The target, ribosome maturation factor RimP from the Bacteroidota/Chlorobiota group: MGCPAHFLFVLRIQPTTTVNILPDHVRIALLDACTAAGAELIDVTVRGTERQPLLDVTIDTLEGVSHEHCRDVSRGLDERLADDEWYGRLRAVDVSSPGADAPVKYLWQLKKHVGRTVRCTRTDGTVVEGTLVSATDDTLVLLPRRSGKPLDAPSQTTITSGDIASANVVISFS

The starting 64-residue minibinder: MEKRYKEKDENGYIIEHLYHSEIYDEDDDYIYFTETWMIKIKDDENGKPLYEFKYSKGREKKSQ

Backbone model:
């Protein structure tokens, strides 16, 4: 009969184990809460200390995030994890929309931004910036900005997801 | 508590803030709160705004 407490103590201090790991059952509950609220999970981060963790959740929707989406995800987590010990240690749970000019995780997040200026950095490092014409799960179509001169080439540029390193809404300064 | 205000950032954008907070429970050790924050960023000549939202639910340890 071994020393279970000794082995557990050694495993808890292994250098590859990060504090604030999101338990699988919490991730599952979060995904379910997002689905029930009509939102998609974009990102989740556990911050703080192991004793007082903070849960930061980012969500998005096809039509945009409302304050009610954020509240409903938070309430859905509370309902699903009411008796959970790990969740009960959280100091706070934050549910947010993505930053206004943050790079998107999925191209569909850009569908609601048709008509806005979008910057796309390709995997080869080149940049296309212009008016967003359309976005699908796999493709962006931009109307690139020009020096105000006519061009011989087509005005629209189609960029497939495999060629995209990042894409974001540009907040105009003018 | 509710707060509504406008500011310009370093780039001249008009940013509207709507902030709401509520204490919904309290025990000997903690105050339990919710916070809601909306940031409305107005694009310039086209007037098409962008929004950011945050909902926070948490607790804060009381002073000794």
């Amino acid at each position: 009969m071994g020393c279970p407490a000794h082995f557990l103590f050694v495993l808890r201090i292994q250098p590859t184990t990060t504090v604030n790991i999101l338990p699988d059952h919490v991730r599952i509950a979060l995904l379910d809460a997002c689905t029930a609220a009509g939102a998609e999970l974009i990102d989740v981060t556990v911050r703080g200390t192991e004793r007082q963790p903070l849960l930061d959740v980012t969500i998005d929707t096809l039509e945009g995030v409302s304050h009610e989406h954020c509240r409903d995800v938070s309430r859905g987590l509370d309902e699903r994890l009411a008796d959970d010990e790990w969740y009960g240690r959280l100091r706070a749970v934050d549910v947010s929309s993505p930053g206004a000019d943050a790079p998107v995780k999925y191209l569909w997040q850009l569908k609601k931004h048709v008509g806005r200026t979008v910057r796309c950095t390709r995997t080869d490092g080149t940049v296309v910036e212009g008016t967003l014409v359309s976005a699908t799960d796999d493709t962006l179509v931009l109307l690139p900005r020009r020096s105000g001169k006519p061009l011989d080439a087509p005005s629209q540029t189609t960029i497939t997801s495999g060629d995209i390193a990042s894409a974001n809404v540009v907040i105009s300064f003018s | 508590m509710e707060k509504r205000y406008k500011e310009k950032d370093e780039n001249g954008y008009i940013i509207e803030h709507l902030y709401h907070s509520e204490i919904y429970d309290e025990d000997d050790d903690y105050i339990y709160f919710t916070e809601t924050w909306m940031i409305k960023i107005k694009d310039d000549e086209n007037g098409k705004p962008l929004y950011e939202f945050k909902y926070s639910k948490g607790r804060e340890k009381k002073s000794q």

The site centred on the target strand around Val93 to Ser96, which paired with the binder's fourth strand. Beside it lay a target helix bearing His67, Cys70 and Asp78, and beyond its end a patch formed by Ala100, Arg116, Val169 and Ile171. None of these binders was made or assayed; all structures and binding effects are computed. Each mutant was built on the incumbent, the best design so far, and compared with it.

The first mutant combined Leu50Arg and Glu52Asp. Binder Leu50 had nestled into the target's Ala100 patch, while Glu52 lay against target Gly99 and hydrogen-bonded to the Ala100 backbone. The pair was predicted to impair binding. Asp52 kept that bond, but Arg50 left target Val169 and Ile171, and the preceding binder loop lost its backbone bonds to Arg116. Repulsion between the neighbouring arginines probably contributed.

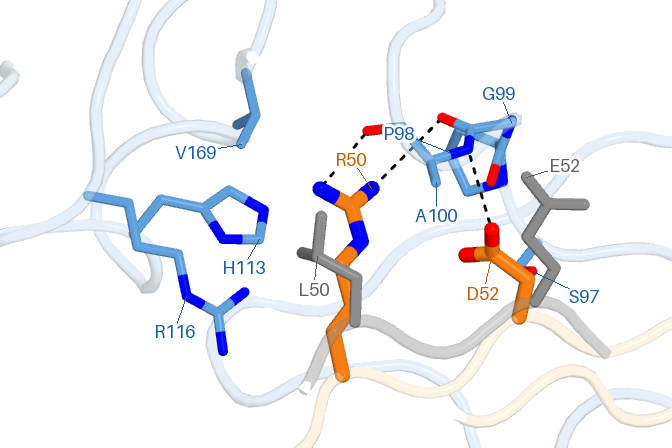
Leu50Arg and Glu52Asp, with old side chains gray, new ones orange, and target residues including Ala100, Arg116 and Val169 blue. These views use one predicted model apiece and draw its polar contacts as dashes; the discussion ignores those that don't recur across predictions.

Leu50Glu and Glu52His changed the same residues beside target Ala100. Again there was a predicted loss. His52 bonded to the target backbone at Pro98 and Ala100, and Glu50 formed a salt bridge with target Arg116. Even a complementary charge apparently could not replace leucine's hydrophobic packing.

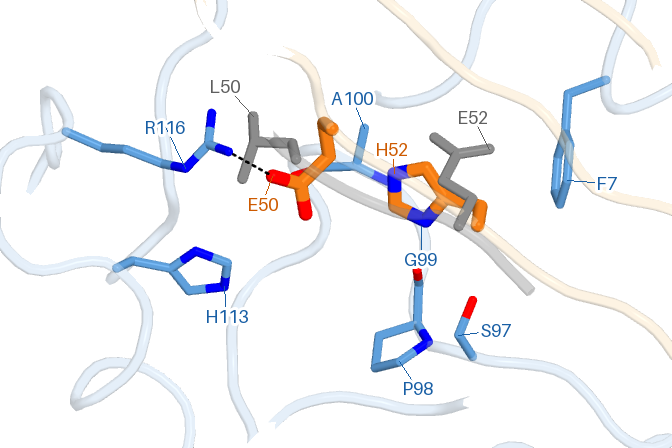
Leu50Glu and Glu52His near target Pro98, Ala100 and Arg116.

Tyr13Ala removed a ring lying along target Ile171 to Phe173, while Glu52Tyr replaced the glutamate beside Ala100. Predicted binding was essentially unchanged. Ala13 made no lasting contact, and Tyr52 rested on target Ser96 to Pro98. Either both old side chains were dispensable, or the new ring offset the lost one.

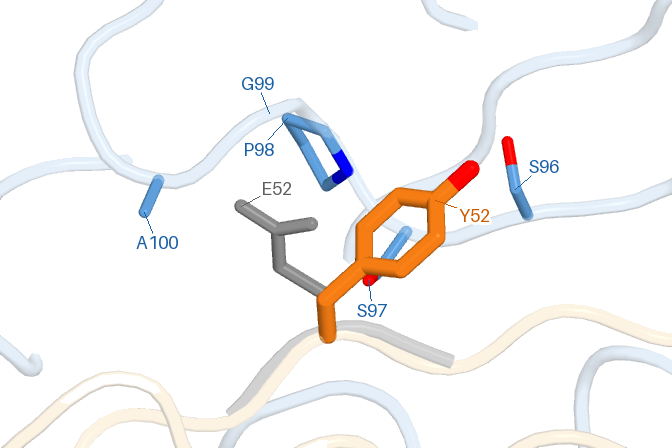
Glu52Tyr beside target Ser96 to Ala100.

Next, Glu52Gln, beside target Ala100, accompanied Arg59Trp, where the arginine had paired with the backbone of target Arg91. Affinity was expected to fall sharply. The binder shifted: Trp59 still touched Arg91 but lost the pairing, and Gln52 lost the bond to Ala100. Loosening both ends of the strand may explain the result.

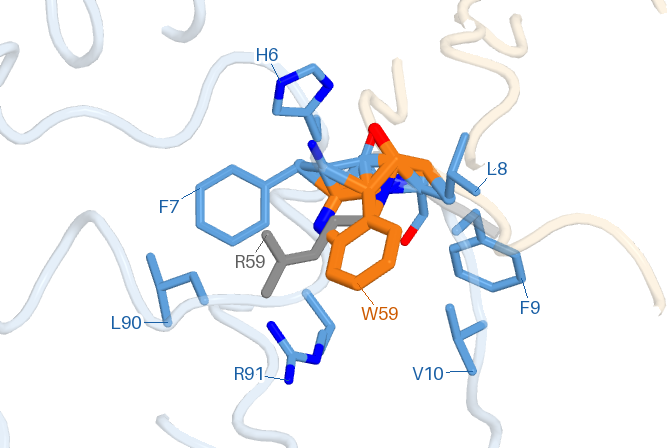
Arg59Trp with target Leu90, Arg91 and His6 to Val10.

Glu52Lys and Lys54Glu reversed the charges of the glutamate near target Ala100 and the lysine bridging to target Asp94. The predicted loss was large. In a shifted pose, Lys52 only grazed the target, and Glu54 touched Ser96 with no salt bridge. An acid facing Asp94 was probably unfavourable, although its effect was not isolated.

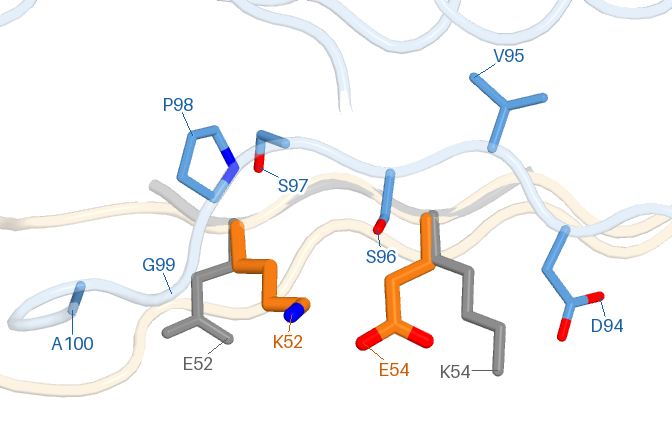
Glu52Lys and Lys54Glu along target Asp94 to Ala100.

Pro49Gln and Arg59Lys altered residues whose backbones bonded to target Arg116 and Arg91, respectively. Expected affinity stayed about level. Both bonds survived, plausibly because they needed neither particular side chain, and Lys59 also reached the backbone of target Gly88.

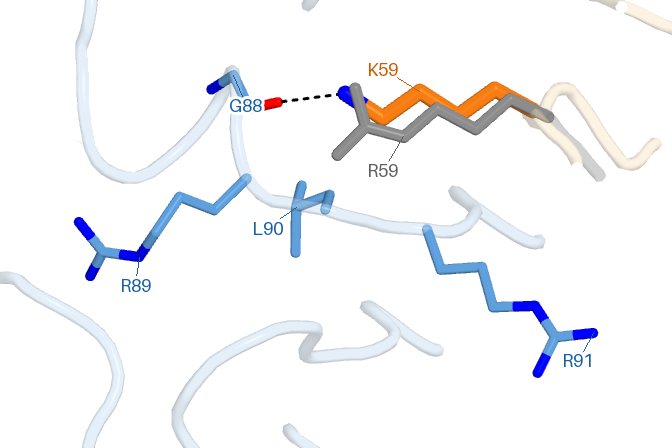
Arg59Lys beside target Gly88 to Arg91.

Asn11Ser changed a contact with target Phe173, and Phe53Leu replaced a ring resting on target Val65 to His67. The prediction hardly moved. Ser11 still met Phe173, and Leu53 fitted against target Ser66, His67 and Cys70 while retaining the backbone pairing with Ser97. Binder Tyr13 slipped off target Ile171 and Ser172. Position 53 seemed not to require a ring.

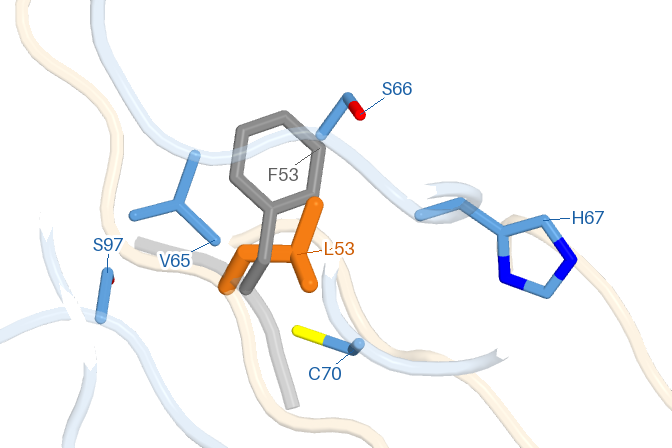
Phe53Leu among target Ser66, His67, Cys70 and Ser97.

Phe53Tyr and Tyr55Trp enlarged the ring near target His67 and the one against target Cys70, Arg71 and Ser74. Together they were predicted to impair binding severely. The binder could not be placed reliably, so crowding against the helix is only a guess.

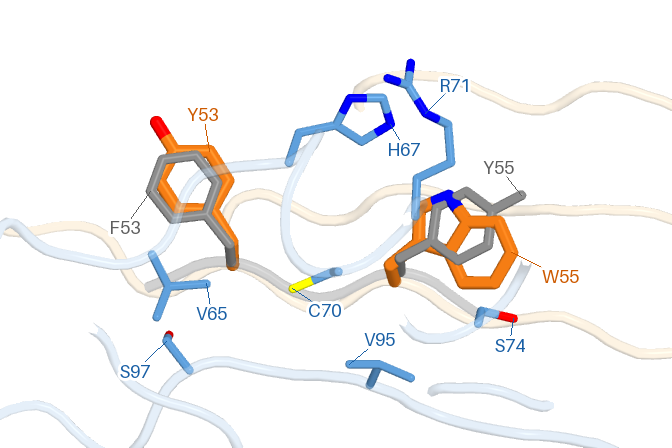
Phe53Tyr and Tyr55Trp with target His67, Cys70, Arg71 and Ser74.

Tyr13Val shortened the residue on target Ile171, and Lys57Met neutralized the lysine bridging to target Asp78. A large predicted loss followed, with no dependable model of the complex. Methionine cannot form that salt bridge, a plausible cause, though this pair alone could not assign blame.

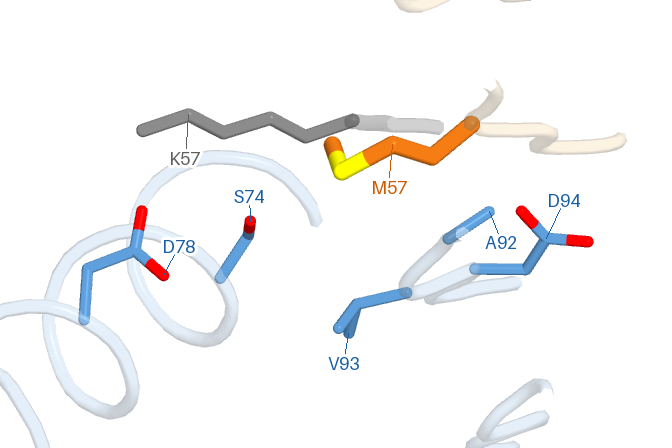
Lys57Met, overlaid on the earlier pose, near target Ser74 and Asp78.

Asn46Glu changed a loop residue without stable target contacts, and Ser56Arg replaced a serine hydrogen-bonded to target Asp94. This mutant was predicted to improve binding and became the incumbent, carrying both replacements forward. Glu46 remained free, whereas Arg56 lay across target Ala92 and Asp94 and formed a salt bridge with the latter. That interaction probably supplied the gain, despite the nearby positive charge of target Arg47.

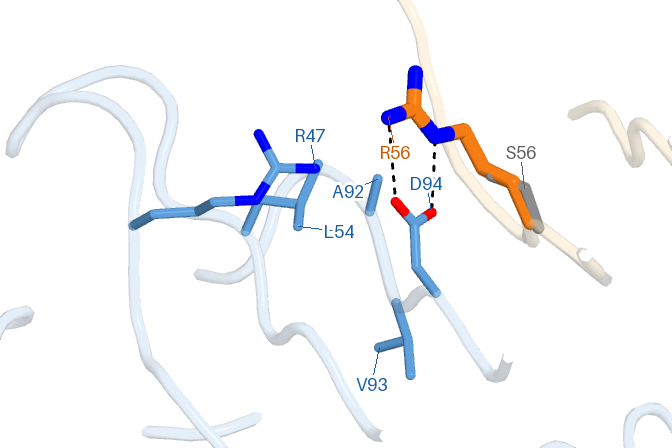
Ser56Arg with target Arg47, Ala92 and Asp94.

Phe53Gln and Lys57Gly removed the ring beside target His67 and the charge facing Asp78. They were expected to reduce affinity greatly. The binder adopted another pose, with Gln53 disengaged and Gly57 pairing with target Val95 instead of Val93. Flexible, uncharged glycine may have let the strand slip out of register.

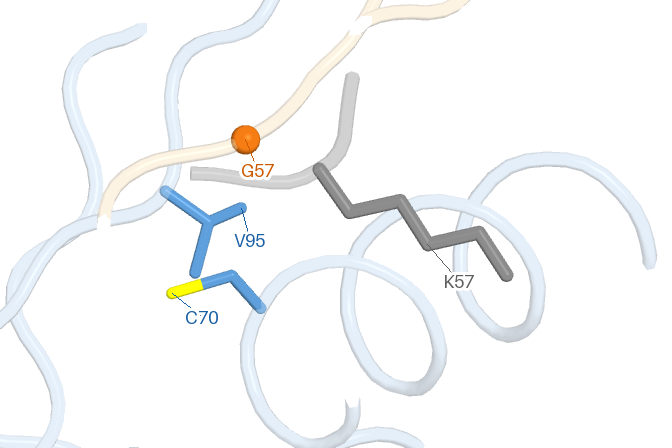
Lys57Gly near target Cys70 and Val95, with the old binder overlaid on the new pose.

Tyr55Glu and Lys57Pro replaced the ring on the target helix and the lysine that held both target Asp78 and the Val93 backbone. Predicted binding deteriorated badly, and no trustworthy pose emerged. Proline lacks the amide hydrogen used in strand pairing, which could have compounded the removal of the ring and the positive charge.

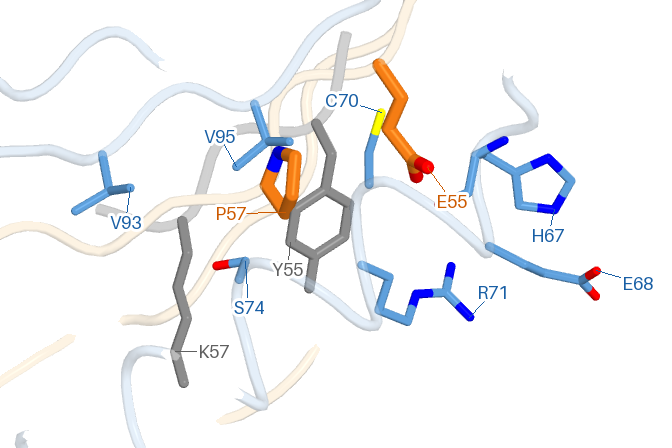
Tyr55Glu and Lys57Pro with target Cys70, Ser74, Val93 and Val95.

Tyr13His and Tyr30Glu exchanged tyrosines that packed and hydrogen-bonded in the incumbent, the first with target Ile171 and Ser172, the second with Arg91. The result was a steep predicted loss. His13 merely brushed Ile171, while Glu30 formed a salt bridge with Arg91. Since an earlier mutant had tolerated alanine at 13, losing the Tyr30 ring is the likelier cause.

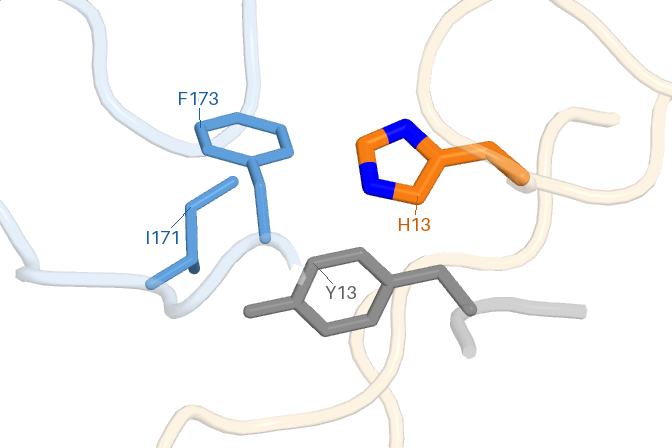
Tyr13His near target Ile171 and Phe173, with the old binder overlaid on the new pose.

Glu52Leu and Tyr55Asp changed the contacts with target Ala100 and the helix from His67 to Ser74. The combination was expected to reduce affinity. Leu52 touched Ala100 without a hydrogen bond. Asp55 kept its strand pairing and bonded to His67, but no longer reached target Arg71 or Ser74, suggesting that a short acid covered the helix too poorly.

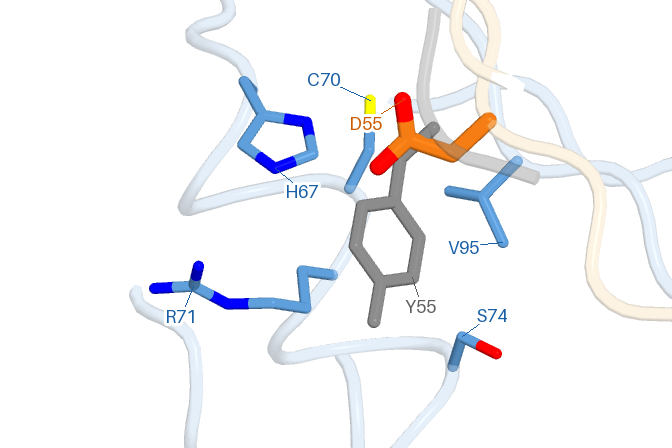
Tyr55Asp facing target His67, Cys70, Arg71 and Ser74.

Glu52Gln returned with Lys57Tyr, neutralizing the partners of target Ala100 and Asp78. Binding was predicted to suffer heavily, and the binder's placement was uncertain. Every mutant lacking Lys57 had fared similarly, which implicated its salt bridge, although Gln52 had also appeared in another large loss.

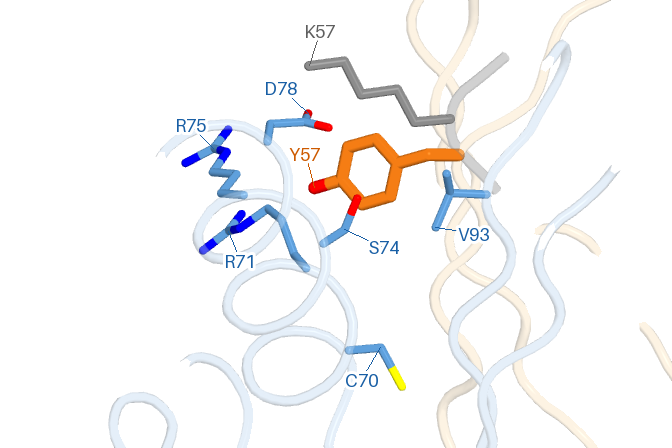
Lys57Tyr, overlaid on the earlier pose, near target Ser74, Arg75 and Asp78.

Tyr13Val, at the contact with target Ile171 and Ser172, was now paired with Gly47Pro, at a loop position with no regular target partner. This gave a predicted gain, and both replacements passed into the new incumbent. Val13 touched only Ser172 and Pro47 stayed clear, but binder Glu46 now hydrogen-bonded to target Thr117. Proline may have stiffened the loop in a useful shape, though the two effects were not separated.

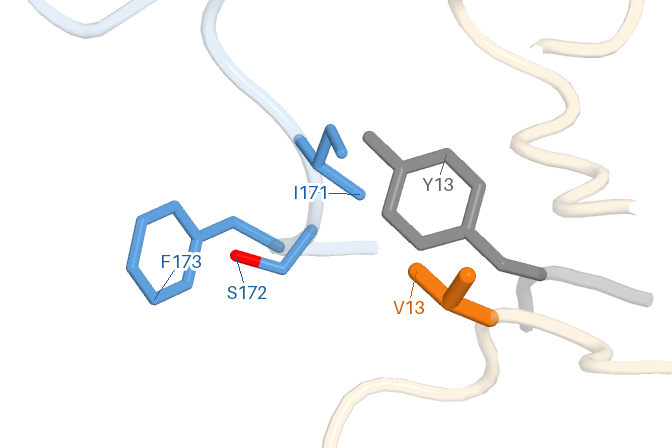
Tyr13Val beside target Ile171, Ser172 and Phe173.

Lys48Glu changed a residue whose backbone bonded to target Arg116, and Phe53Tyr added a hydroxyl to the ring on target Val65 to His67. No appreciable change in affinity was predicted. Both positions kept their contacts, which pointed to tryptophan as the likelier problem in the earlier mutant with Phe53Tyr and Tyr55Trp.

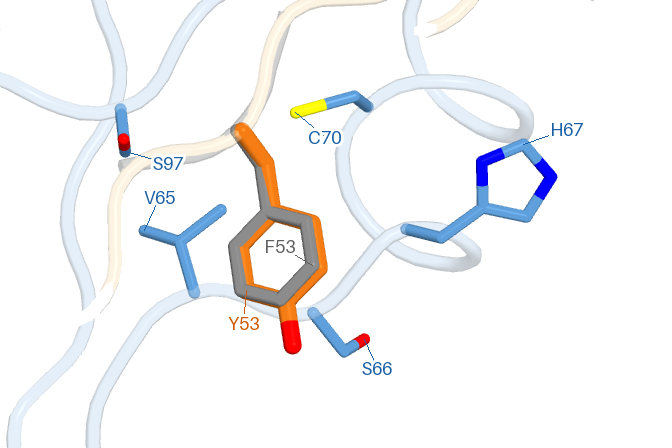
Phe53Tyr against target Val65, Ser66 and His67.

Glu52Phe and Phe53Glu swapped the acid beside target Ala100 with the ring beside His67. Predicted binding remained comparable. Phe52 spread over target Ser96 to Gly99, while Glu53 touched Ser66 and preserved the pairing with Ser97. The backbone seemed to matter most here, although new packing at 52 could have masked a cost at 53.

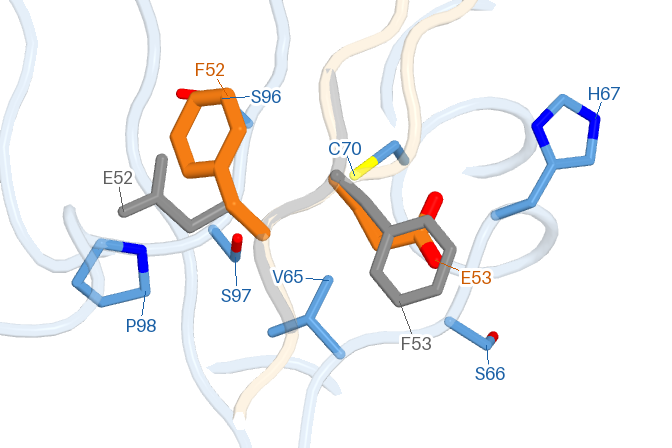
Glu52Phe and Phe53Glu with target Ser66, His67 and Ser96 to Pro98.

The best design overall carried Tyr13Val, Asn46Glu, Gly47Pro and Ser56Arg, had a confidently modelled interface, and was expected to enhance affinity over the start: MEKRYKEKDENGVIIEHLYHSEIYDEDDDYIYFTETWMIKIKDDEEPKPLYEFKYRKGREKKSQ

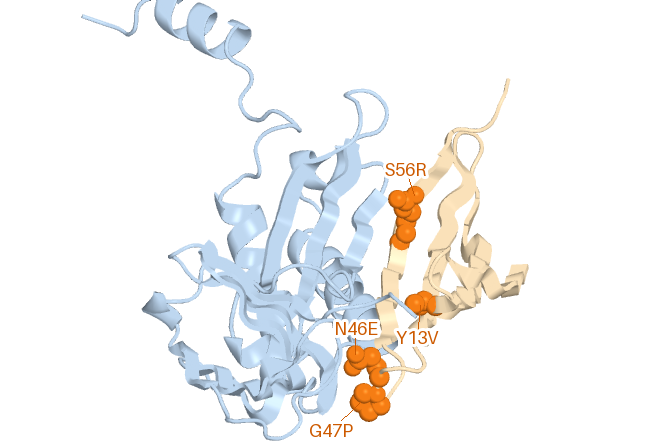
The final complex, with the target pale blue, the binder pale orange and side chains differing from the start as orange spheres.

The predictions favor a binder strand paired in register with target Arg91, Val93, Val95 and Ser97. Because replacements came in pairs, the side-chain preferences are inferences. They point to a hydrophobic leucine at binder position 50 for target Val169 and Ile171, tyrosine at 55 for the helix, and probably tyrosine at 30 for target Arg91. Positive charges are favored at binder positions 54 and 56, facing target Asp94, and at 57, facing Asp78.

Binder positions 13, 52 and 53 appear more permissive, as do 48 and 49, which bind through their backbones, and the loop with Glu46 and Pro47 is worth retaining. The predictions argue against a charge at 50, an acid at 30, 54 or 55, tryptophan at 55 or 59, and any replacement that gives up the Lys57 salt bridge or disrupts the strand pairing.